# A nanobody for a RelE-family toxin, one mutant at a time

The target, a type II toxin-antitoxin system RelE family toxin from Gammaproteobacteria (possibly one domain of it): MYVKVSQRAMKAMESLPRDVQEKACRAVELLKTDNERSVKPQQLKGGRGLFYGRLNTRFRIVYSKKQDEITIVDFVDVENISKVMRFD

The starting binder, a nanobody of 120 residues: QVQLQESGGGLVQPGGSLRLSCAASGLTGSFNLLSWYRQAPGKERELVATTLLGSGSTQYADSVKGRFTISRDNAKNTVSLQMNSLKPEDTAVYYCNLRSWGGGSFDSYWGQGTQVTVSS

The predicted pose of the binder on its target:
């Protein structure tokens, strides 16, 4: 599985709490190694092919899928999940 | 290519100190998160401490706060873990891990591990 990381996701990673940064890196490792179910994926309603996975109770990893490629789009607090829809 | 070299493990009495080092070379990413993990026999590998190589921001597991200090030597590209007030429950193999982001990609590397034994 090829994994790309967007500029938005790069910036979001730097702002995460350190313990969440470690969990985010582990989530990307799971996606890269075809272990997507381990992040408990859900399709983002109205998200046009976006998915989110669980990092902990508060934070989510947001990504898109195309055939053999996953793009890491963002890392967000769950209360801000609707704001991901503004990303184009 | 990224290479990680760990050192500084050993046998120490309770209450003693050790300093672990992780030498990282070949870094090419713009975001480099370096972490120390440990694994005791029969237990899961657990996070001990983490730092960003750029900014130096740090985080510690609750079990080691106040006793362990992660620090950097930018001149030598090394990250150290100073472990004070060691207890038998700190006995484990300690691993250095680097997660690196740059150029639109993500990579993860592990060191070989170094044994720390705290025993009378």

Everything here, structures and outcomes alike, is computed; nothing was measured in an assay. Residues are numbered straight along each chain, not by an antibody scheme.

The site on the toxin is mostly helical, with a strand edge beside it. It mixes greasy residues (V5, M10, M13, V28, F75) with charged ones: E14, E22 and E29 are acidic, while R18, R26 and K32 are basic. In the starting model, the binder's CDR1 lies over M13, E14, Q21 and E22, and its CDR2 gathers around R18. CDR3 does the most varied work: R99 forms salt bridges with E22 and E29, W101 fills the greasy patch, and F106, D107 and S108 reach E29 and K32. Each mutant below is compared with the best design so far.

1. The first mutant combines F to H at position 31 in CDR1 with T to W at position 50 in CDR2. Its predicted affinity falls far below that of the starting design, which stays the best design so far. In the starting model, F31 rests against the target's M13, E14 and Q21, and T50 against R18. The mutant's pose is too uncertain to show what replaces those contacts, and the pair can't be split. One possible reason is that tryptophan is too bulky beside R18.

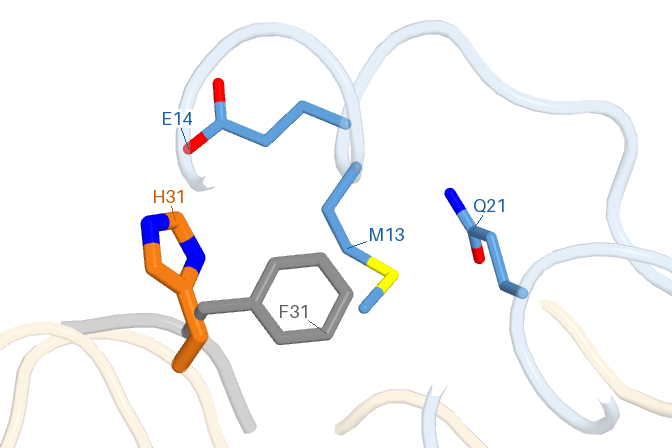
F to H at position 31, with target residues M13, E14 and Q21; the old side chain is gray, the new one orange and the target blue. The close-ups each come from a single predicted structure, whose polar contacts are dashed; the discussion ignores those that don't recur across predictions.

2. Next come G to N at position 102 and G to I at position 103, neighbors in CDR3. This mutant is predicted to outperform the starting design, and it becomes the best design so far. Neither glycine has a steady contact with the target. Afterward N102 lightly grazes V5 and M10, while I103 lies against Q7. Probably the added side chains give this stretch of the loop some surface to bind with, though the two substitutions can't be told apart.

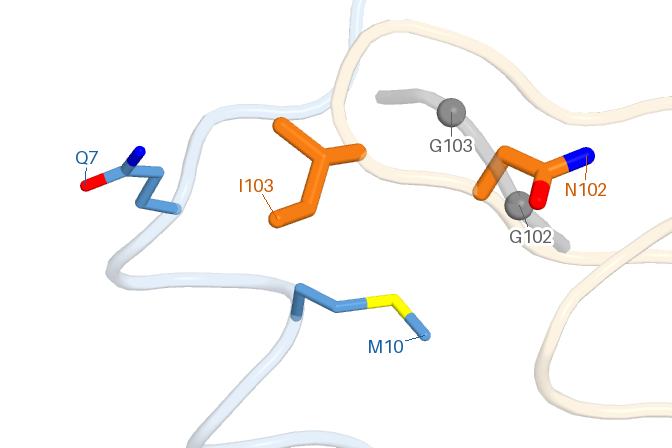
G to N at position 102 and G to I at position 103, with the old binder laid onto the new pose and target residues Q7 and M10.

3. A single substitution follows: R to P at position 99, in CDR3. It is expected to lower affinity for the target by a large margin, so the best design so far is unchanged. R99 forms salt bridges with the target's E22 and E29 and also touches C25. The model can't place the mutant reliably, but proline has neither a charge nor a polar side chain to offer two glutamates, which is a likely reason for the drop.

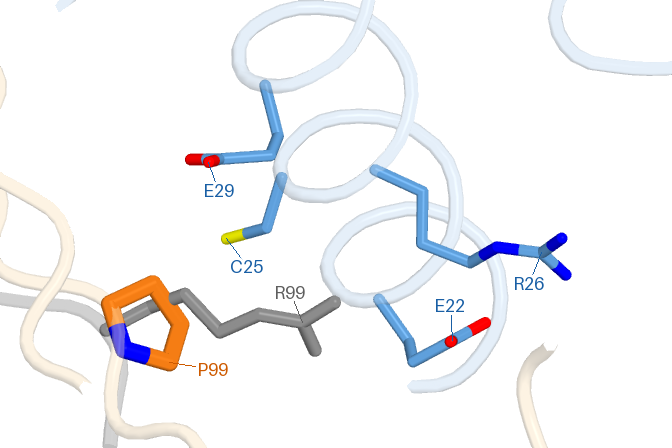
R to P at position 99, with target residues E22, C25, R26 and E29.

4. This mutant pairs F to L at position 31 with G to R at position 104. Predicted affinity is much diminished, and the best design so far carries on. F31 covers the target's M13 and E14, while G104 shares a backbone-to-backbone hydrogen bond with V5. With no trustworthy pose, the new contacts are unknown. A large charged side chain may be hard to fit where glycine sits close to the strand, but leucine's share of the loss remains open.

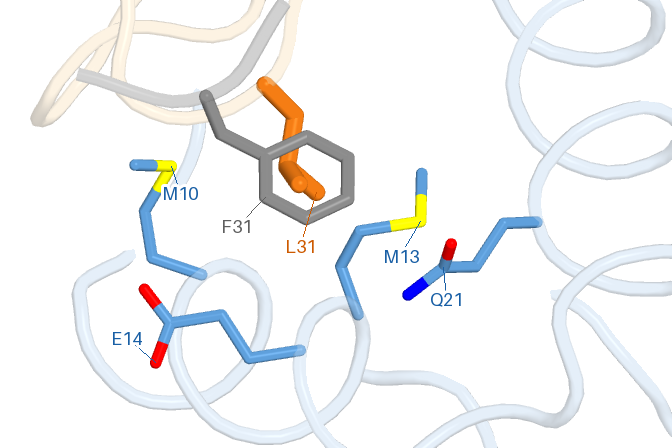
F to L at position 31, with target residues M10, M13, E14 and Q21.

5. Two greasy-for-greasy swaps come together here: L to I at position 52 in CDR2 and F to L at position 106 in CDR3. The mutant is predicted to underperform the best design so far by a wide margin and is set aside. L52 leans on the target's R18. F106 covers C25, V28 and E29, and its backbone hydrogen-bonds to K32. The modelled pose is unreliable, so the cause is uncertain; losing the broad aromatic ring at 106 may matter.

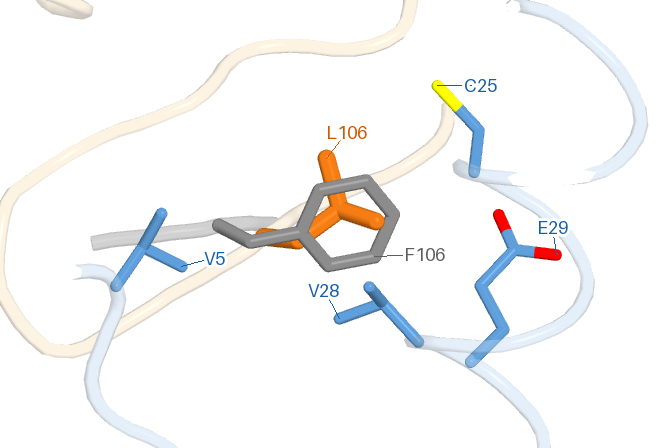
F to L at position 106, with target residues V5, C25, V28 and E29.

6. The next pair is R to S at position 99 and F to W at position 106. It is expected to lower affinity for the target, and the best design so far holds its place. S99 keeps a hydrogen bond to E29 but gives up the salt bridges to E22 and E29. W106 reaches V3, V28, E29 and K32, yet its contact with C25 and its backbone hydrogen bond to K32 disappear. D107 also loses its salt bridge with K32. The lost charge pairing is a plausible cause, with neither substitution singled out.

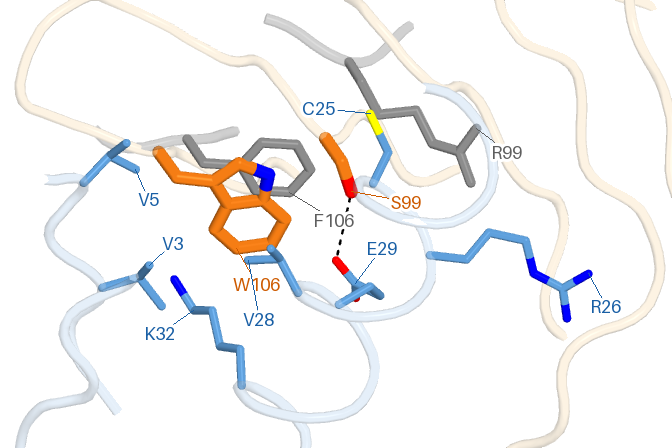
F to W at position 106 and R to S at position 99, with target residues V3, V5, C25, R26, V28, E29 and K32.

7. Now a single change, S to I at position 108, near the end of CDR3. Predicted affinity drops far below the best design so far, which is kept. S108 both touches the target's E29 and hydrogen-bonds to it; I108 only touches it. Farther off, Y37 loses its hydrogen bond to E22, L47 its contact there, and R99 its salt bridge with E22. Isoleucine's side chain can't hydrogen-bond, which probably makes it a poor neighbor for a charged glutamate.

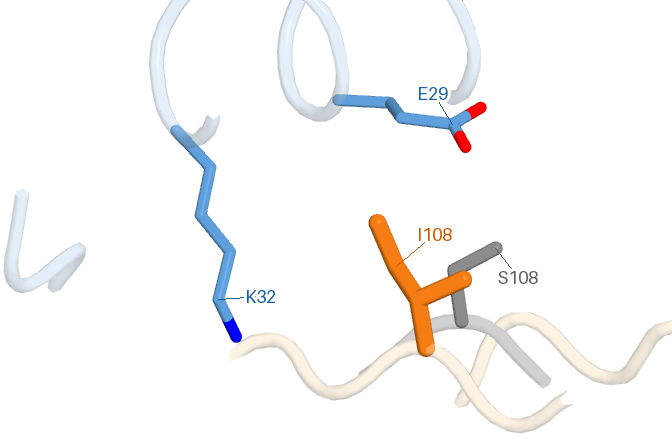
S to I at position 108, with target residues E29 and K32.

8. Position 99 returns with R to Y, alone. This mutant is predicted to outperform the best design so far by a wide margin, and it takes over that role. The salt bridges to E22 and E29 go. In their place, Y99 lies against C25 and E29 and hydrogen-bonds to E29. Elsewhere, T50 gains a hydrogen bond to R18, and W110 one to E29. Tyrosine's mix of aromatic surface and a polar hydroxyl likely suits a spot where C25 and E29 sit together.

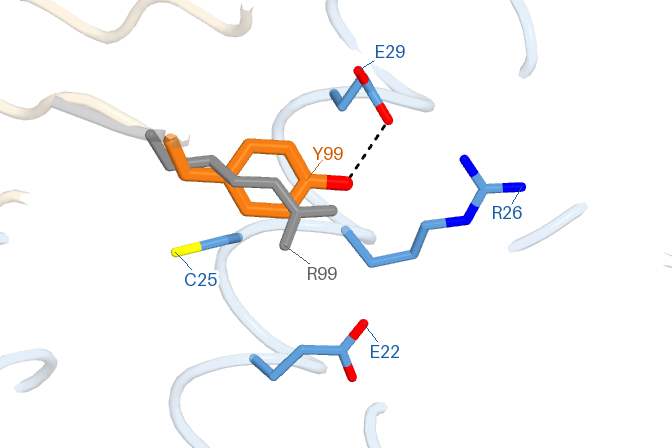
R to Y at position 99, with target residues E22, C25, R26 and E29.

9. This mutant carries S to G at position 30 and T to P at position 50. It is expected to lower affinity for the target greatly, leaving the tyrosine 99 design in front. S30 only skims the target's M10, and G30 has no steady contact. T50 hydrogen-bonds to R18, while P50 touches nothing consistently. Proline's side chain can't make that hydrogen bond, a likely contributor, though the substitutions were modelled only together.

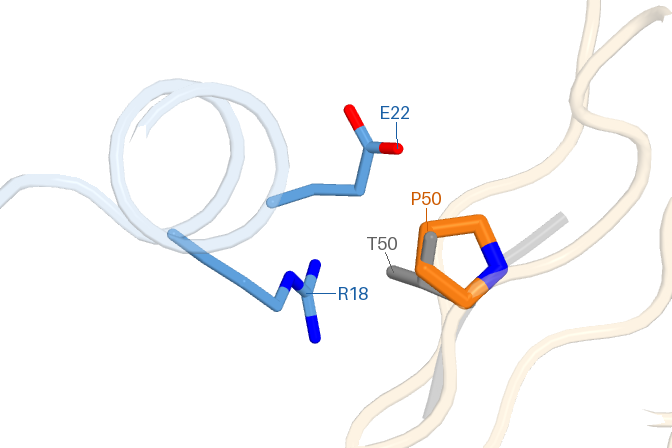
T to P at position 50, with target residues R18 and E22.

10. Here L to H at position 33 in CDR1 joins S to E at position 105 in CDR3. Predicted affinity is sharply reduced, and the best design so far stays put. L33 rests on the target's E22; H33 shifts to Q21 and C25, with a hydrogen bond to Q21. E105, like the serine before it, merely brushes V5. Hydrogen bonds from T50 and from the backbone of S57 to R18 are lost. That weaker hold on R18 may explain the fall, but which substitution causes it is unclear.

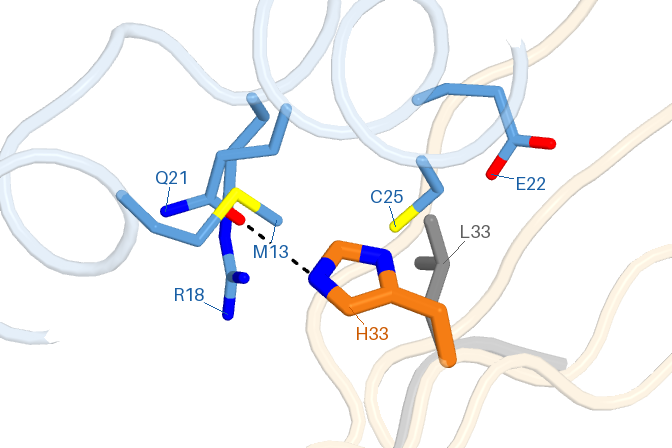
L to H at position 33, with target residues M13, R18, Q21, E22 and C25.

11. L to P at position 52 in CDR2 is tried alone. The mutant is predicted to underperform the best design so far, which is retained. P52 still lies against the target's R18, as L52 does, so the direct contact survives. What vanishes is nearby: the hydrogen bonds from T50 and S57 to R18. Proline is rigid, and it may disturb the loop that presents those neighbors.

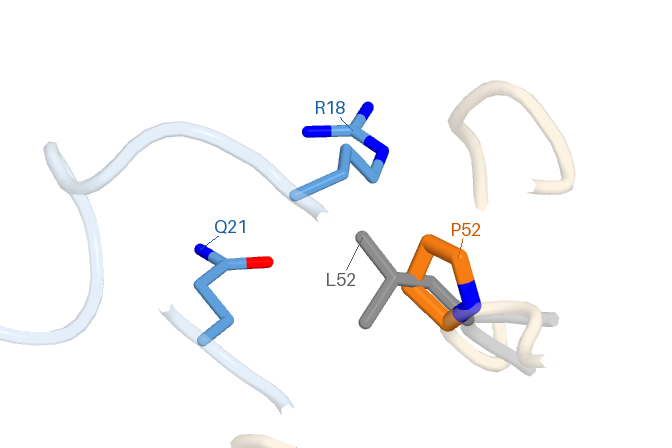
L to P at position 52, with target residues R18 and Q21.

12. L to F at position 52 is combined with F to D at position 106. It is expected to lower affinity for the target by a large margin, so nothing is carried forward. The old L52 sits on R18, and the old F106 covers C25, V28 and E29 while its backbone bonds to K32. No dependable pose shows the new arrangement. An aspartate facing E29 would bring like charges together and lose greasy contact, a reasonable suspicion that the pairing leaves unproven.

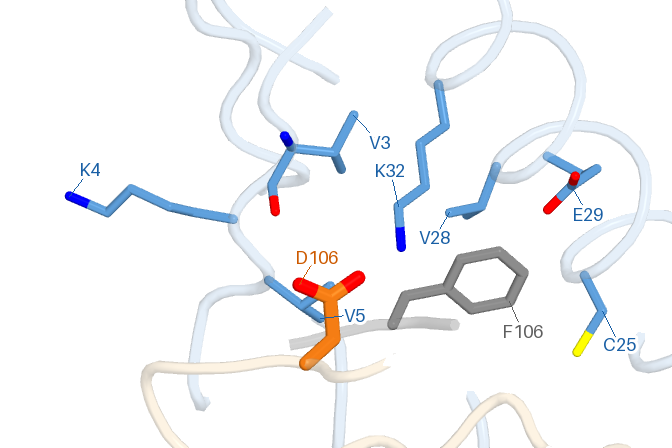
F to D at position 106, with target residues V3, K4, V5, C25, V28, E29 and K32.

13. F to H at position 31 is back, this time with T to D at position 50. Predicted affinity is about level with the best design so far, which remains the reference. F31 touches the target's M13 and Q21; H31 moves to M10 and hydrogen-bonds to E14. D50 turns a hydrogen bond with R18 into a salt bridge. Meanwhile W101 loses its contacts with V5, V28 and F75. The gain in charge pairing may be offset by that lost packing.

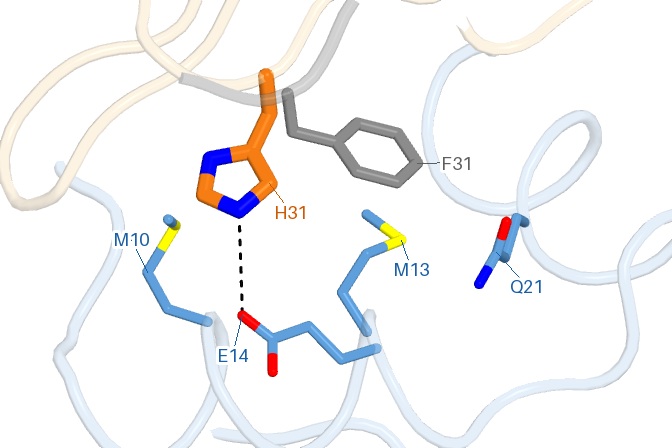
F to H at position 31, with target residues M10, M13, E14 and Q21.

14. W to V at position 101, in the middle of CDR3, stands alone. This mutant is predicted to match the best design so far, which isn't replaced. W101 spreads over the target's V5, M10, M13, C25, V28 and F75, whereas the much smaller V101 keeps only V5 and M10. I103 now settles against Q7 and M10, which may compensate in part. The contacts alone don't fully explain how so much lost packing costs so little.

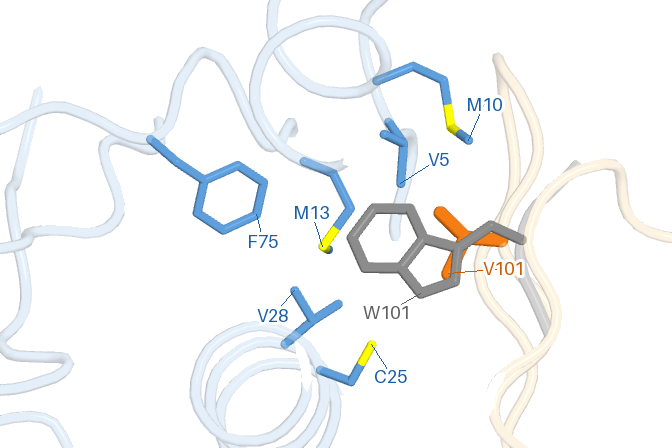
W to V at position 101, with target residues V5, M10, M13, C25, V28 and F75.

15. T to W at position 50 reappears, joined by D to W at position 107. It is expected to lower affinity for the target, and the best design so far stands. W50 lies against R18 but gives up threonine's hydrogen bond. W107 just grazes K32, where D107 had a salt bridge. S57 loses its backbone hydrogen bond to R18, and Q59 its contact there. Trading polar and charged partners for bulk looks unfavorable beside two basic residues, though the shares can't be separated.

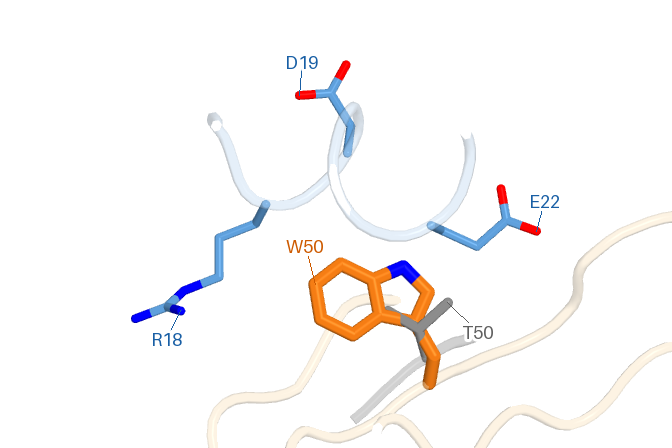
T to W at position 50, with target residues R18, D19 and E22.

16. The last mutant joins F to Y at position 31 with S to F at position 108. Its predicted affinity improves on the best design so far, and it takes the lead. Y31 keeps F31's contact with the target's M13 and adds a hydrogen bond to Q21. F108 gives up serine's hydrogen bond to E29 but spreads over E29, K32 and T33. The tyrosine hydroxyl and the larger surface at 108 may both help; the pair doesn't show which matters more.

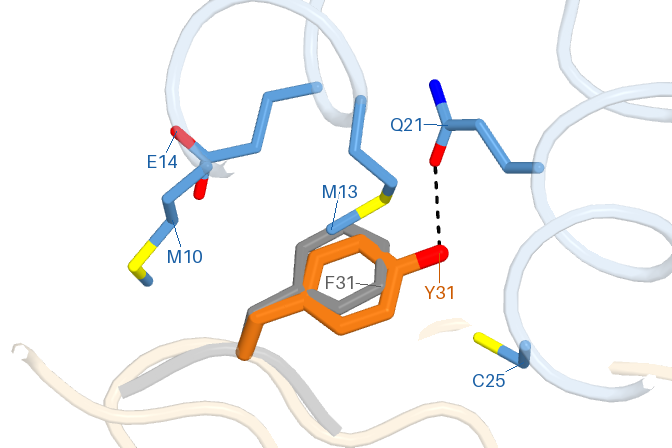
F to Y at position 31, with target residues M10, M13, E14, Q21 and C25.

That last mutant is the best design overall, predicted to bind far better than the start, with a confidently modelled interface. It carries Y31, Y99, N102, I103 and F108: QVQLQESGGGLVQPGGSLRLSCAASGLTGSYNLLSWYRQAPGKERELVATTLLGSGSTQYADSVKGRFTISRDNAKNTVSLQMNSLKPEDTAVYYCNLYSWNIGSFDFYWGQGTQVTVSS

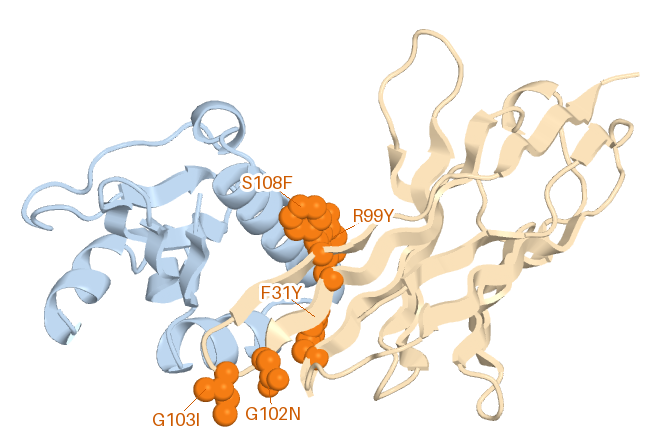
The whole final complex, with the target pale blue, the binder pale orange and the side chains that differ from the start as orange spheres.

What does this target want from a binder? The clearest lesson is at position 99, beside C25 and E29. The predictions favor tyrosine, which offers both a ring and a hydroxyl. Arginine's salt bridges serve less well, proline alone is heavily penalized, and serine loses in company with a change at 106.

Around R18, the predictions favor a small polar or acidic residue at 50: threonine holds, and aspartate holds alongside histidine 31. Tryptophan and proline there appear only in losing pairs. Leucine at 52 is worth keeping, since proline alone hurts, and isoleucine and phenylalanine fall in pairs. S57 and Q59 also hold R18 in the final model, but were never varied.

Over M13 and Q21, an aromatic residue that can also hydrogen-bond looks best at 31, though tyrosine's benefit there is tied to F108. At 108, a broad aromatic surface over E29, K32 and T33 seems to suit the tyrosine 99 design, while isoleucine, tried before that change, does badly.

Phenylalanine at 106 is the safe choice, as every replacement loses, always in a pair. More tentatively, keep D107 for its salt bridge with K32 and G104 for its backbone bond to V5. Position 101 is more forgiving: tryptophan covers the greasy patch, but valine is predicted to do about as well. Above all, avoid giving up polar partners for R18 and E29 without gaining something in return.